# Designing an antibody Fv against HypA

The target is the hydrogenase maturation factor HypA from Candidatus Verstraetearchaeota.

Target sequence: MHELSLAASVMDFLEGLSREQGFKKIEAVYIEIGGMTHIDPAQFRFSLKLVSQGTLAEGCKIYIKRKDPVLRCSSCGKEIKINLKDLGSMPLSFKCQYCGGELRVEKGRELLLKRVRGTRK

Starting Fv, numbered sequentially along each chain: VH: EVKLVESGGGLVQPGGSLRLSCATSGFVFFVYPFAWVRQPPGKALEWLAFINDVDNGFTTDYSASVKGRFTISRDNSQSILYLQMNTLRAEDSATYYCARISYVTSGLAYWGQGTLVTVSA VL: QVLMTQTPLSLPVSLGDQASISCRSSQSLVDSGGINRLEWYLQKPGQSPKLLIYKASNRFSGVPDRFSGSGSGTDFTLKISRVEAEDLGVYYCFQSFERPYTFGGGTKLEIK

The two are predicted to dock like this:
């Protein structure tokens, strides 16, 4: 359900690219899904295939890459990369291992359409 | 290509009824919300009615000017949006447009060509 | 219901002029996320309306960069930096903040 409306948003963007850049057919889309989203890549892929039916993107190849979250300490500025395998076991408090300061999420809360390949008129 | 086509307009007597249709193509219908908008000859646009998507249970909403007299509905199997207009009045004379709502903008991104309704004795 | 007031009602221009259209709402259009729920539409003669600007300042895809939207809260402006013949028609502001949604009264952009 959530993935379906998100896929529709991607289709809105692809329709916009067709207006701006003249694509007749979308052959491939390249998507990054942040590790701190609650987006299931398999469900999203299925939803995008469904929503693309009867559109310029029907039958396009869908490439999805999960991205490890990146945190940054507000105090010392150190960058902390989080392995996606460990994400479900993360502590409730995000404390910097170097100085004890608060961590903030720098990357990993987004879904990004990184690249589109298609044919023009 | 996203396409919306209204039909069903015509001449009707006051107190009469009319059903407008909006045939759609080029996208997966049930994942999008829709609106009806009208424009009396030489006058401003007026938003009338809204129907939500599958993720929001196809809920509806209406302007005060038509609430209780008009009913928006959708046939998801045929990809057709409807506006049932009952108890028609002279002030309901207008061109009626259907529009698909964009998730990216929350706006009325795609419009049909309109269908003319004339209410006169 | 949110009242939307546009000025001017008619805006005569020469091609190449800058044009400016004002829209005022009876209440703030800023939602809980800090987004101004204000849109601009153009209706060319004999055509359906087309979305130009959403969220007060974002151009819809395919809209030329000579169109710009600005403002916040209750006061909004649409500017056209250099008017072309295809820009002629009636401009509407529209609030999507609170149902029932409402359009402004329209501003006709026409040749002097």
């Amino acid at each position: 359900m959530h993935e379906l409306s998100l896929a529709a948003s991607v289709m809105d963007f692809l329709e916009g690219l067709s207006r701006e850049q003249g694509f007749k057919k979308i052959e491939a889309v390249y998507i990054e899904i942040g590790g701190m989203t609650h987006i299931d890549p398999a469900q999203f892929r299925f939803s995008l295939k469904l929503v693309s039916q009867g559109t310029l993107a029907e039958g396009c190849k869908i490439y999805i890459k999960r991205k490890d979250p990146v945190l940054r300490c507000s105090s010392c500025g150190k960058e902390i990369k989080i392995n996606l395998k460990d994400l479900g076991s993360m502590p409730l408090s995000f404390k910097c291992q170097y100085c004890g300061g608060e961590l903030r999420v720098e990357k990993g809360r987004e879904l990004l359409l990184k690249r589109v390949r298609g044919t023009r008129k | 290509e996203v396409k919306l086509v209204e039909s069903g307009g015509g001449l009707v007597q006051p107190g009469g009824s009319l059903r407008l249709s909006c045939a759609t193509s080029g996208f997966v219908f049930f994942v999008y919300p829709f609106a009806w908008v009208r424009q009396p000859p030489g006058k401003a646009l007026e938003w009338l009615a809204f129907i939500n998507d599958v993720d929001n249970g196809f809920t509806t909403d209406y302007s005060a000017s038509v609430k209780g007299r008009f009913t928006i509905s959708r046939d998801n199997s045929q990809s057709i949006l409807y506006l049932q207009m009952n108890t028609l009045r002279a002030e309901d004379s207008a061109t009626y447009y259907c529009a698909r709502i964009s998730y990216v903008t929350s706006g009325l991104a795609y419009w049909g060509q309109g269908t003319l309704v004339t209410v006169s004795a | 219901q949110v009242l939307m007031t546009q000025t001017p009602l008619s805006l005569p221009v020469s091609l190449g002029d800058q044009a400016s259209i004002s829209c005022r709402s009876s209440q703030s259009l800023v939602d809980s996320g800090g987004i101004n729920r204000l849109e601009w539409y153009l209706q060319k003669p004999g055509q359906s309306p087309k979305l130009l600007i959403y969220k007060a300042s974002n151009r819809f895809s395919g809209v030329p960069d000579r169109f710009s939207g600005s403002g916040s809260g209750t006061d909004f402006t649409l500017k056209i930096s250099r008017v072309e013949a295809e820009d002629l028609g009636v401009y509407y502001c529209f609030q999507s903040f609170e149902r029932p949604y409402t359009f402004g009264g329209g501003t006709k952009l026409e040749i002097k």

All structures and binding changes here are computed predictions, not measurements.

## 1. Heavy 55 and light 60

The first candidate puts glutamate in place of heavy Asp55, which hydrogen-bonds to target Ser5, and aspartate in place of light Phe60, which rests against target Arg19. Introduced into the binder, the pair improves predicted affinity and is carried forward.

Heavy Glu55 keeps the Ser5 bonds, adds one to the target's Leu4 backbone, and lies against His2, Leu4 and Ser5. Light Asp60 forms a salt bridge with target Arg19, although light Ser61 loses a hydrogen bond there. Longer reach toward the helix's exposed backbone and better charge pairing could both contribute.

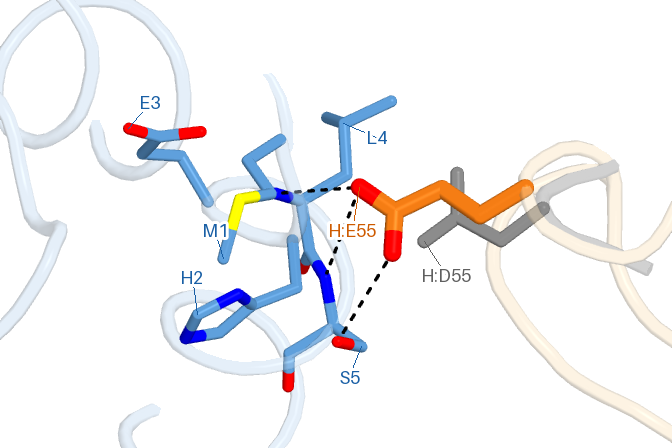
Glutamate in place of heavy Asp55 beside target Met1 to Ser5, with the old side chain gray, the new orange and the target blue. Throughout, dashed lines are the polar contacts of just the one model drawn; a bond that most other predictions lack is treated as absent in the text.

## 2. Heavy 26, 30 and 100

Proline goes in place of heavy Gly26, arginine in place of Phe30 and lysine in place of Arg100. The glycine grazes target Gly54 and Thr55, the phenylalanine grazes Leu50, and the arginine forms salt bridges with Asp12 and Glu15. With these mutations in place, predicted binding falls sharply.

No reliable complex emerges. Lysine may bridge two acids less well than arginine, or proline may distort the loop, but the effects cannot be separated.

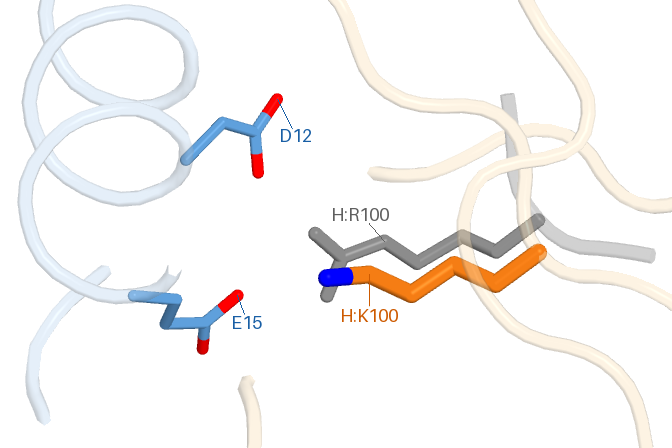
Lysine in place of heavy Arg100, with target Asp12 and Glu15.

## 3. Heavy 26 and 54

This candidate has leucine in place of heavy Gly26, at the edge of target Gly54 and Thr55, and methionine in place of heavy Val54, which brushes target Leu4. The prediction: a much worse binder.

Its placement is too uncertain to read contacts from. Both mutations add bulk, so crowding is possible, and the loop may need glycine's backbone freedom.

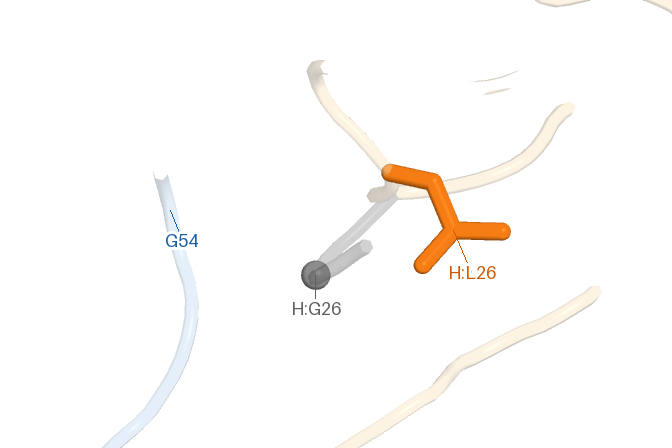
Leucine in place of heavy Gly26 near target Gly54, overlaid on the earlier design's pose.

## 4. Heavy 55 and 103

Isoleucine goes in place of heavy Glu55, which bonds to target Leu4 and Ser5, and threonine in place of heavy Tyr103, which covers target Ser5, Ala8 and Ser9. With both, the binder is predicted to hold the target less firmly.

Heavy Ile55 still touches Leu4 and Ser5, but its side chain cannot hydrogen-bond. Heavy Thr103 gains bonds to target Ser9 and Asp12 while giving up the ring's packing. Heavy Tyr32 and Tyr110 also lose hydrogen bonds, so the losses apparently outweigh the gains.

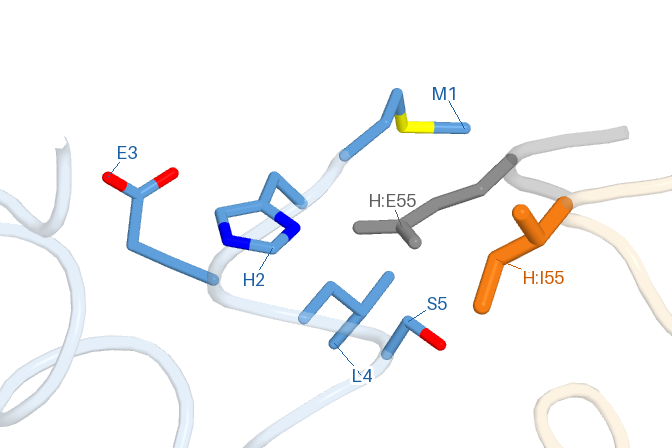
Isoleucine in place of heavy Glu55, with target Met1 to Ser5.

## 5. Heavy 32 and 104

Here arginine stands in place of heavy Tyr32, which touches target Ala8 and hydrogen-bonds to Asp12. Isoleucine stands in place of heavy Val104, which sits against target Ser9, Asp12 and Phe13. Under these mutations, modelled binding is better, and the candidate becomes the best design so far.

Heavy Arg32 forms a salt bridge with Asp12 and adds a bond to the Ala8 backbone. Heavy Ile104 keeps valine's contacts and gains a backbone bond to Asp12. Another positive charge at this acidic site is a plausible explanation, though neither mutation is tested alone.

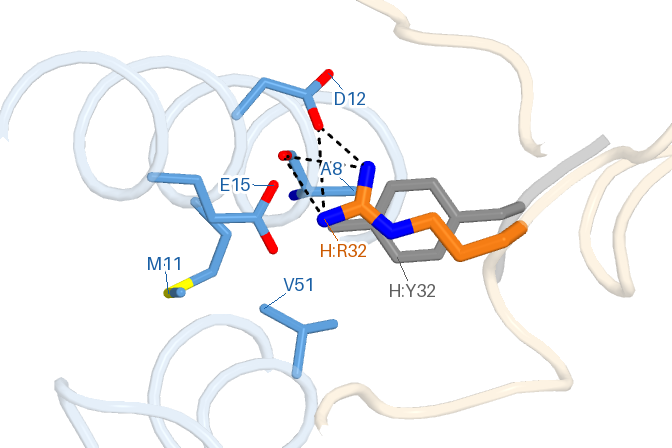
Arginine in place of heavy Tyr32, with target Ala8, Met11, Asp12, Glu15 and Val51.

## 6. Heavy 103 and 110, light 61

The mutations are leucine in place of heavy Tyr103, glutamine in place of heavy Tyr110 and threonine in place of light Ser61. On the target, the first tyrosine covers Ser5, Ala8 and Ser9, the second bonds to Glu15 and Arg19, and the serine touches Gly16 and Glu20. Introduced together, they compromise predicted affinity.

Heavy Leu103 loses target Ser5, and heavy Gln110 only skims Arg19. Light Thr61 gains a bond to Arg19 but leaves Glu20. Removing two rings probably costs more than that bond returns.

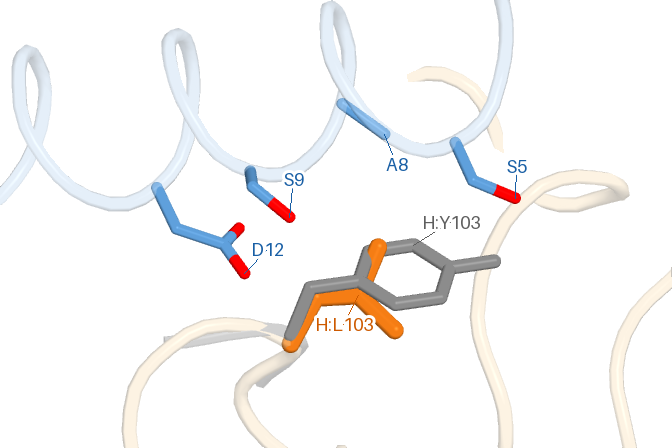
Leucine in place of heavy Tyr103, with target Ser5, Ala8, Ser9 and Asp12.

## 7. Heavy 32 and light 61

Lysine goes in place of both heavy Arg32, which engages target Ala8 and Asp12, and light Ser61, beside target Gly16 and Glu20. With the lysines in place, computed binding drops steeply.

Heavy Lys32 keeps the salt bridge and backbone bond but stops packing against Ala8, while light Lys61 gains a salt bridge with Glu20. Heavy Ile104 and Tyr110 each lose a hydrogen bond. Arginine's flat end may fit better at heavy 32, but the contacts do not fully explain so large a loss.

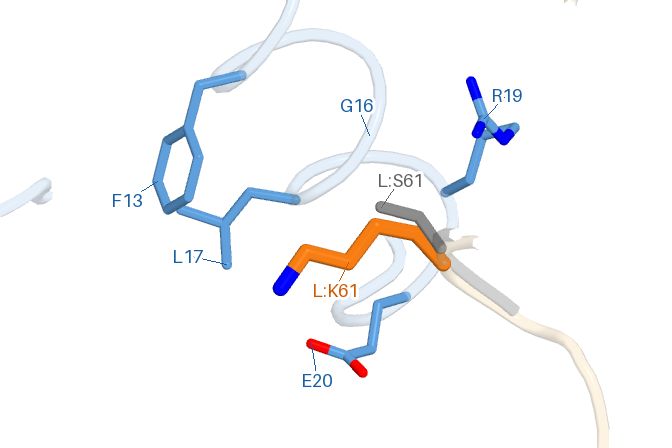
Lysine in place of light Ser61, with target Phe13, Gly16, Leu17, Arg19 and Glu20.

## 8. Heavy 26 and 104

This candidate carries aspartate in place of heavy Gly26, near target Gly54 and Thr55, and arginine in place of heavy Ile104, which contacts target Ser9, Asp12 and Phe13. The prediction: a far weaker binder.

No dependable binding arrangement is found. A charge may be unwelcome against target Phe13. However, this is the third Gly26 replacement to accompany a collapse, which casts suspicion on losing the glycine.

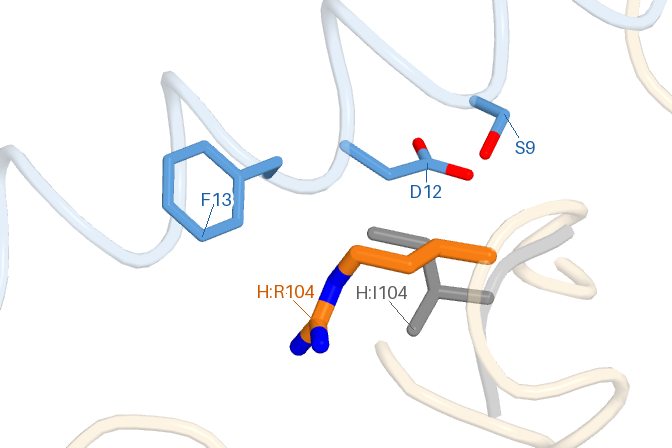
Arginine in place of heavy Ile104, with target Ser9, Asp12 and Phe13.

## 9. Heavy 102 and 104

Asparagine goes in place of heavy Ser102, which hydrogen-bonds to target Asp12, and valine in place of heavy Ile104, which contacts target Ser9, Asp12 and Phe13. With these, the modelled binder holds the target about as firmly, and the best design so far stands.

Heavy Asn102 touches Asp12 without the bond, while heavy Val104 loses Phe13 and its backbone bond to Asp12. Those contacts seem dispensable, hinting that heavy Arg32 mattered more in candidate 5.

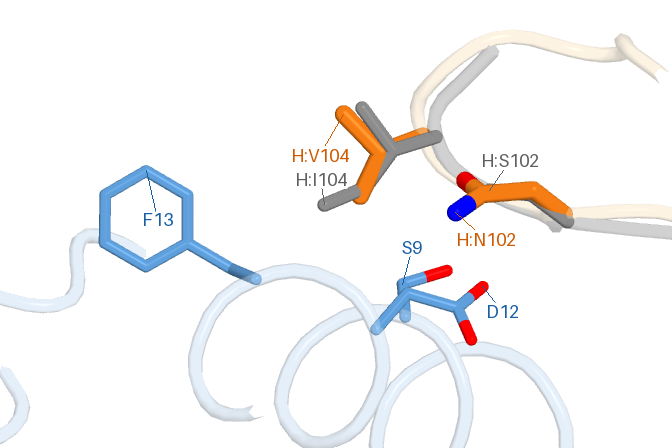
Valine in place of heavy Ile104 and asparagine in place of heavy Ser102, with target Ser9, Asp12 and Phe13.

## 10. Heavy 109, light 33 and 96

Valine stands in place of heavy Ala109, and aspartate in place of both light Gly33 and light Ser96. None of the old residues touches the target consistently. Under these mutations, predicted binding is better, and all three are carried forward.

Heavy Val109 grazes target Arg19, and heavy Tyr110 now packs against that arginine. Neither aspartate makes a lasting contact. Valine may help position the tyrosine, but the contacts leave the gain largely unexplained.

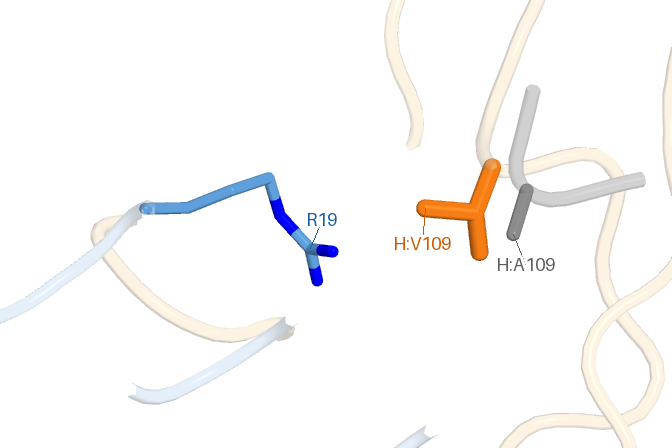
Valine in place of heavy Ala109, with target Arg19.

## 11. Light 30, 37 and 98

Leucine goes in place of light Val30 and Arg37, and glutamine in place of light Glu98, all without stable target contacts. Introduced into the binder, they roughly conserve predicted affinity and are not kept.

The new residues also stay clear of the target, which probably explains the tolerance.

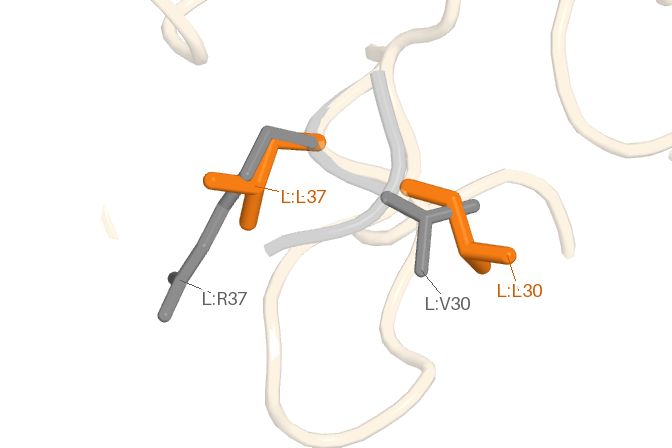
Leucine in place of light Val30 and Arg37, with no target residue close enough to draw.

## 12. Light 35 and 98

This candidate has threonine in place of light Ile35 and glutamine in place of light Glu98, neither in regular contact with the target. With them in place, computed binding stays about level, so the best design so far remains.

Neither replacement engages the target. Heavy Val31 loses its contact with target Leu4 at no evident cost.

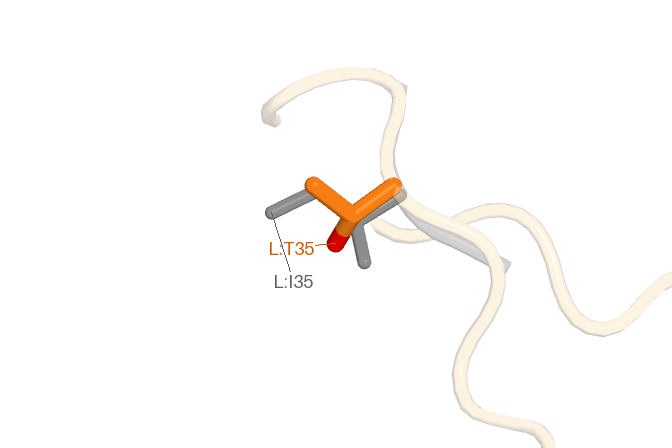
Threonine in place of light Ile35, with no target residue close enough to draw.

## 13. Heavy 103, 104 and 110

Histidine goes in place of heavy Tyr103 and Tyr110, and tyrosine in place of heavy Ile104. On the target, the first tyrosine contacts Ala8, Ser9 and Asp12, the second Glu15 and Arg19, and the isoleucine Asp12 and Phe13. The prediction: essentially no change in binding, and the mutations are not adopted.

Heavy His103 covers target Ser5, Ala8 and Ser9, and heavy Tyr104 meets Ser9 and Phe13. Both bond to Asp12 through their backbones. Heavy His110 bonds to Glu15 but loses Arg19. Compared with candidates 4 and 6, this suggests that keeping rings at heavy 103 and 110 helps.

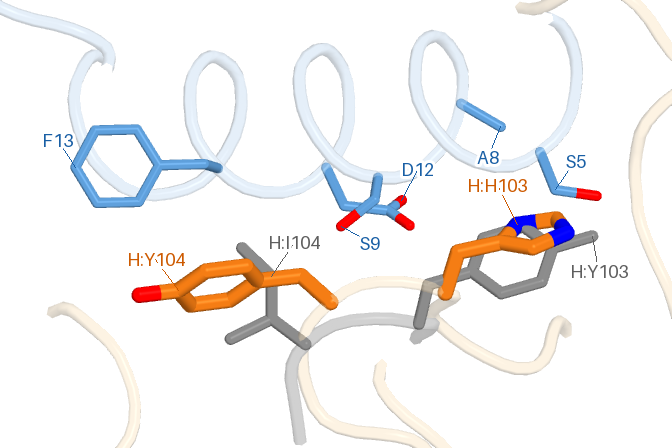
Histidine in place of heavy Tyr103 and tyrosine in place of heavy Ile104, with target Ser5, Ala8, Ser9, Asp12 and Phe13.

## 14. Heavy 27 and 102

Threonine stands in place of heavy Phe27, which brushes target Glu15 and Gln53 to Thr55, and leucine in place of heavy Ser102, now only lightly touching target Asp12. With both, the binder is expected to hold the target far less firmly.

Heavy Thr27 grazes only Thr55, heavy Leu102 presses against Asp12, and heavy Arg32 gains a salt bridge with Glu15. These changes hardly account for the drop. The phenylalanine may support its loop, or leucine may shield the target's acid without bonding to it.

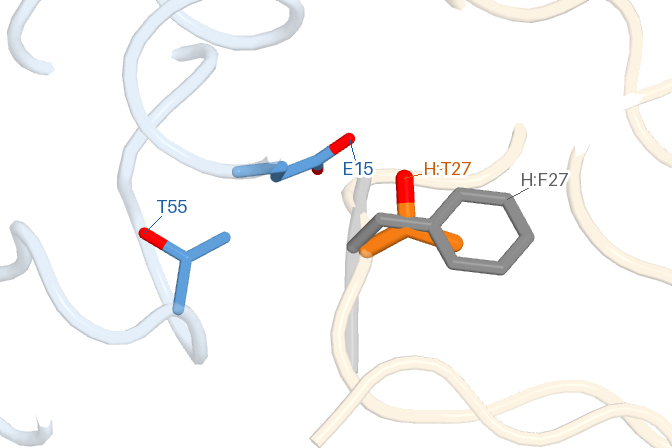
Threonine in place of heavy Phe27, with target Glu15 and Thr55.

## What the predictions favor

Candidate 10 is the best overall, with far better predicted binding than the start and a moderately confident interface. It carries heavy Arg32, Glu55, Ile104 and Val109, and light Asp33, Asp60 and Asp96.

Its sequence: VH: EVKLVESGGGLVQPGGSLRLSCATSGFVFFVRPFAWVRQPPGKALEWLAFINDVENGFTTDYSASVKGRFTISRDNSQSILYLQMNTLRAEDSATYYCARISYITSGLVYWGQGTLVTVSA VL: QVLMTQTPLSLPVSLGDQASISCRSSQSLVDSDGINRLEWYLQKPGQSPKLLIYKASNRDSGVPDRFSGSGSGTDFTLKISRVEAEDLGVYYCFQDFERPYTFGGGTKLEIK

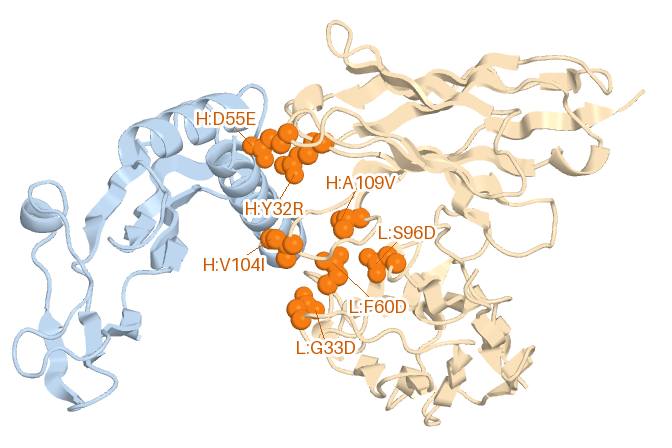
The final complex, with the target pale blue, the binder pale orange and side chains that differ from the start as orange spheres.

The predictions favor matching the charges along the target's first helix. Arginines at heavy 32 and 100 meet target Asp12, with the latter also reaching Glu15. Aspartate at light 60 pairs with target Arg19, and glutamate at heavy 55 bonds to the backbone of target Leu4 and Ser5.

Around these, they favor rings at heavy 103, over target Ala8 and Ser9, and at heavy 110, by Glu15 and Arg19. Heavy 104, beside target Phe13, accepts valine, isoleucine or tyrosine. Heavy Val28 and Val31 provide nonpolar contact with target Val51, while the tested sites in the light chain's first and third binding loops appear permissive.

They argue against replacing heavy Gly26 or Phe27, swapping either interface arginine for lysine, and placing isoleucine at heavy 55, leucine at heavy 102, arginine at heavy 104 or lysine at light 61. Each warning comes from combined mutations, so the blame on any single position remains an inference.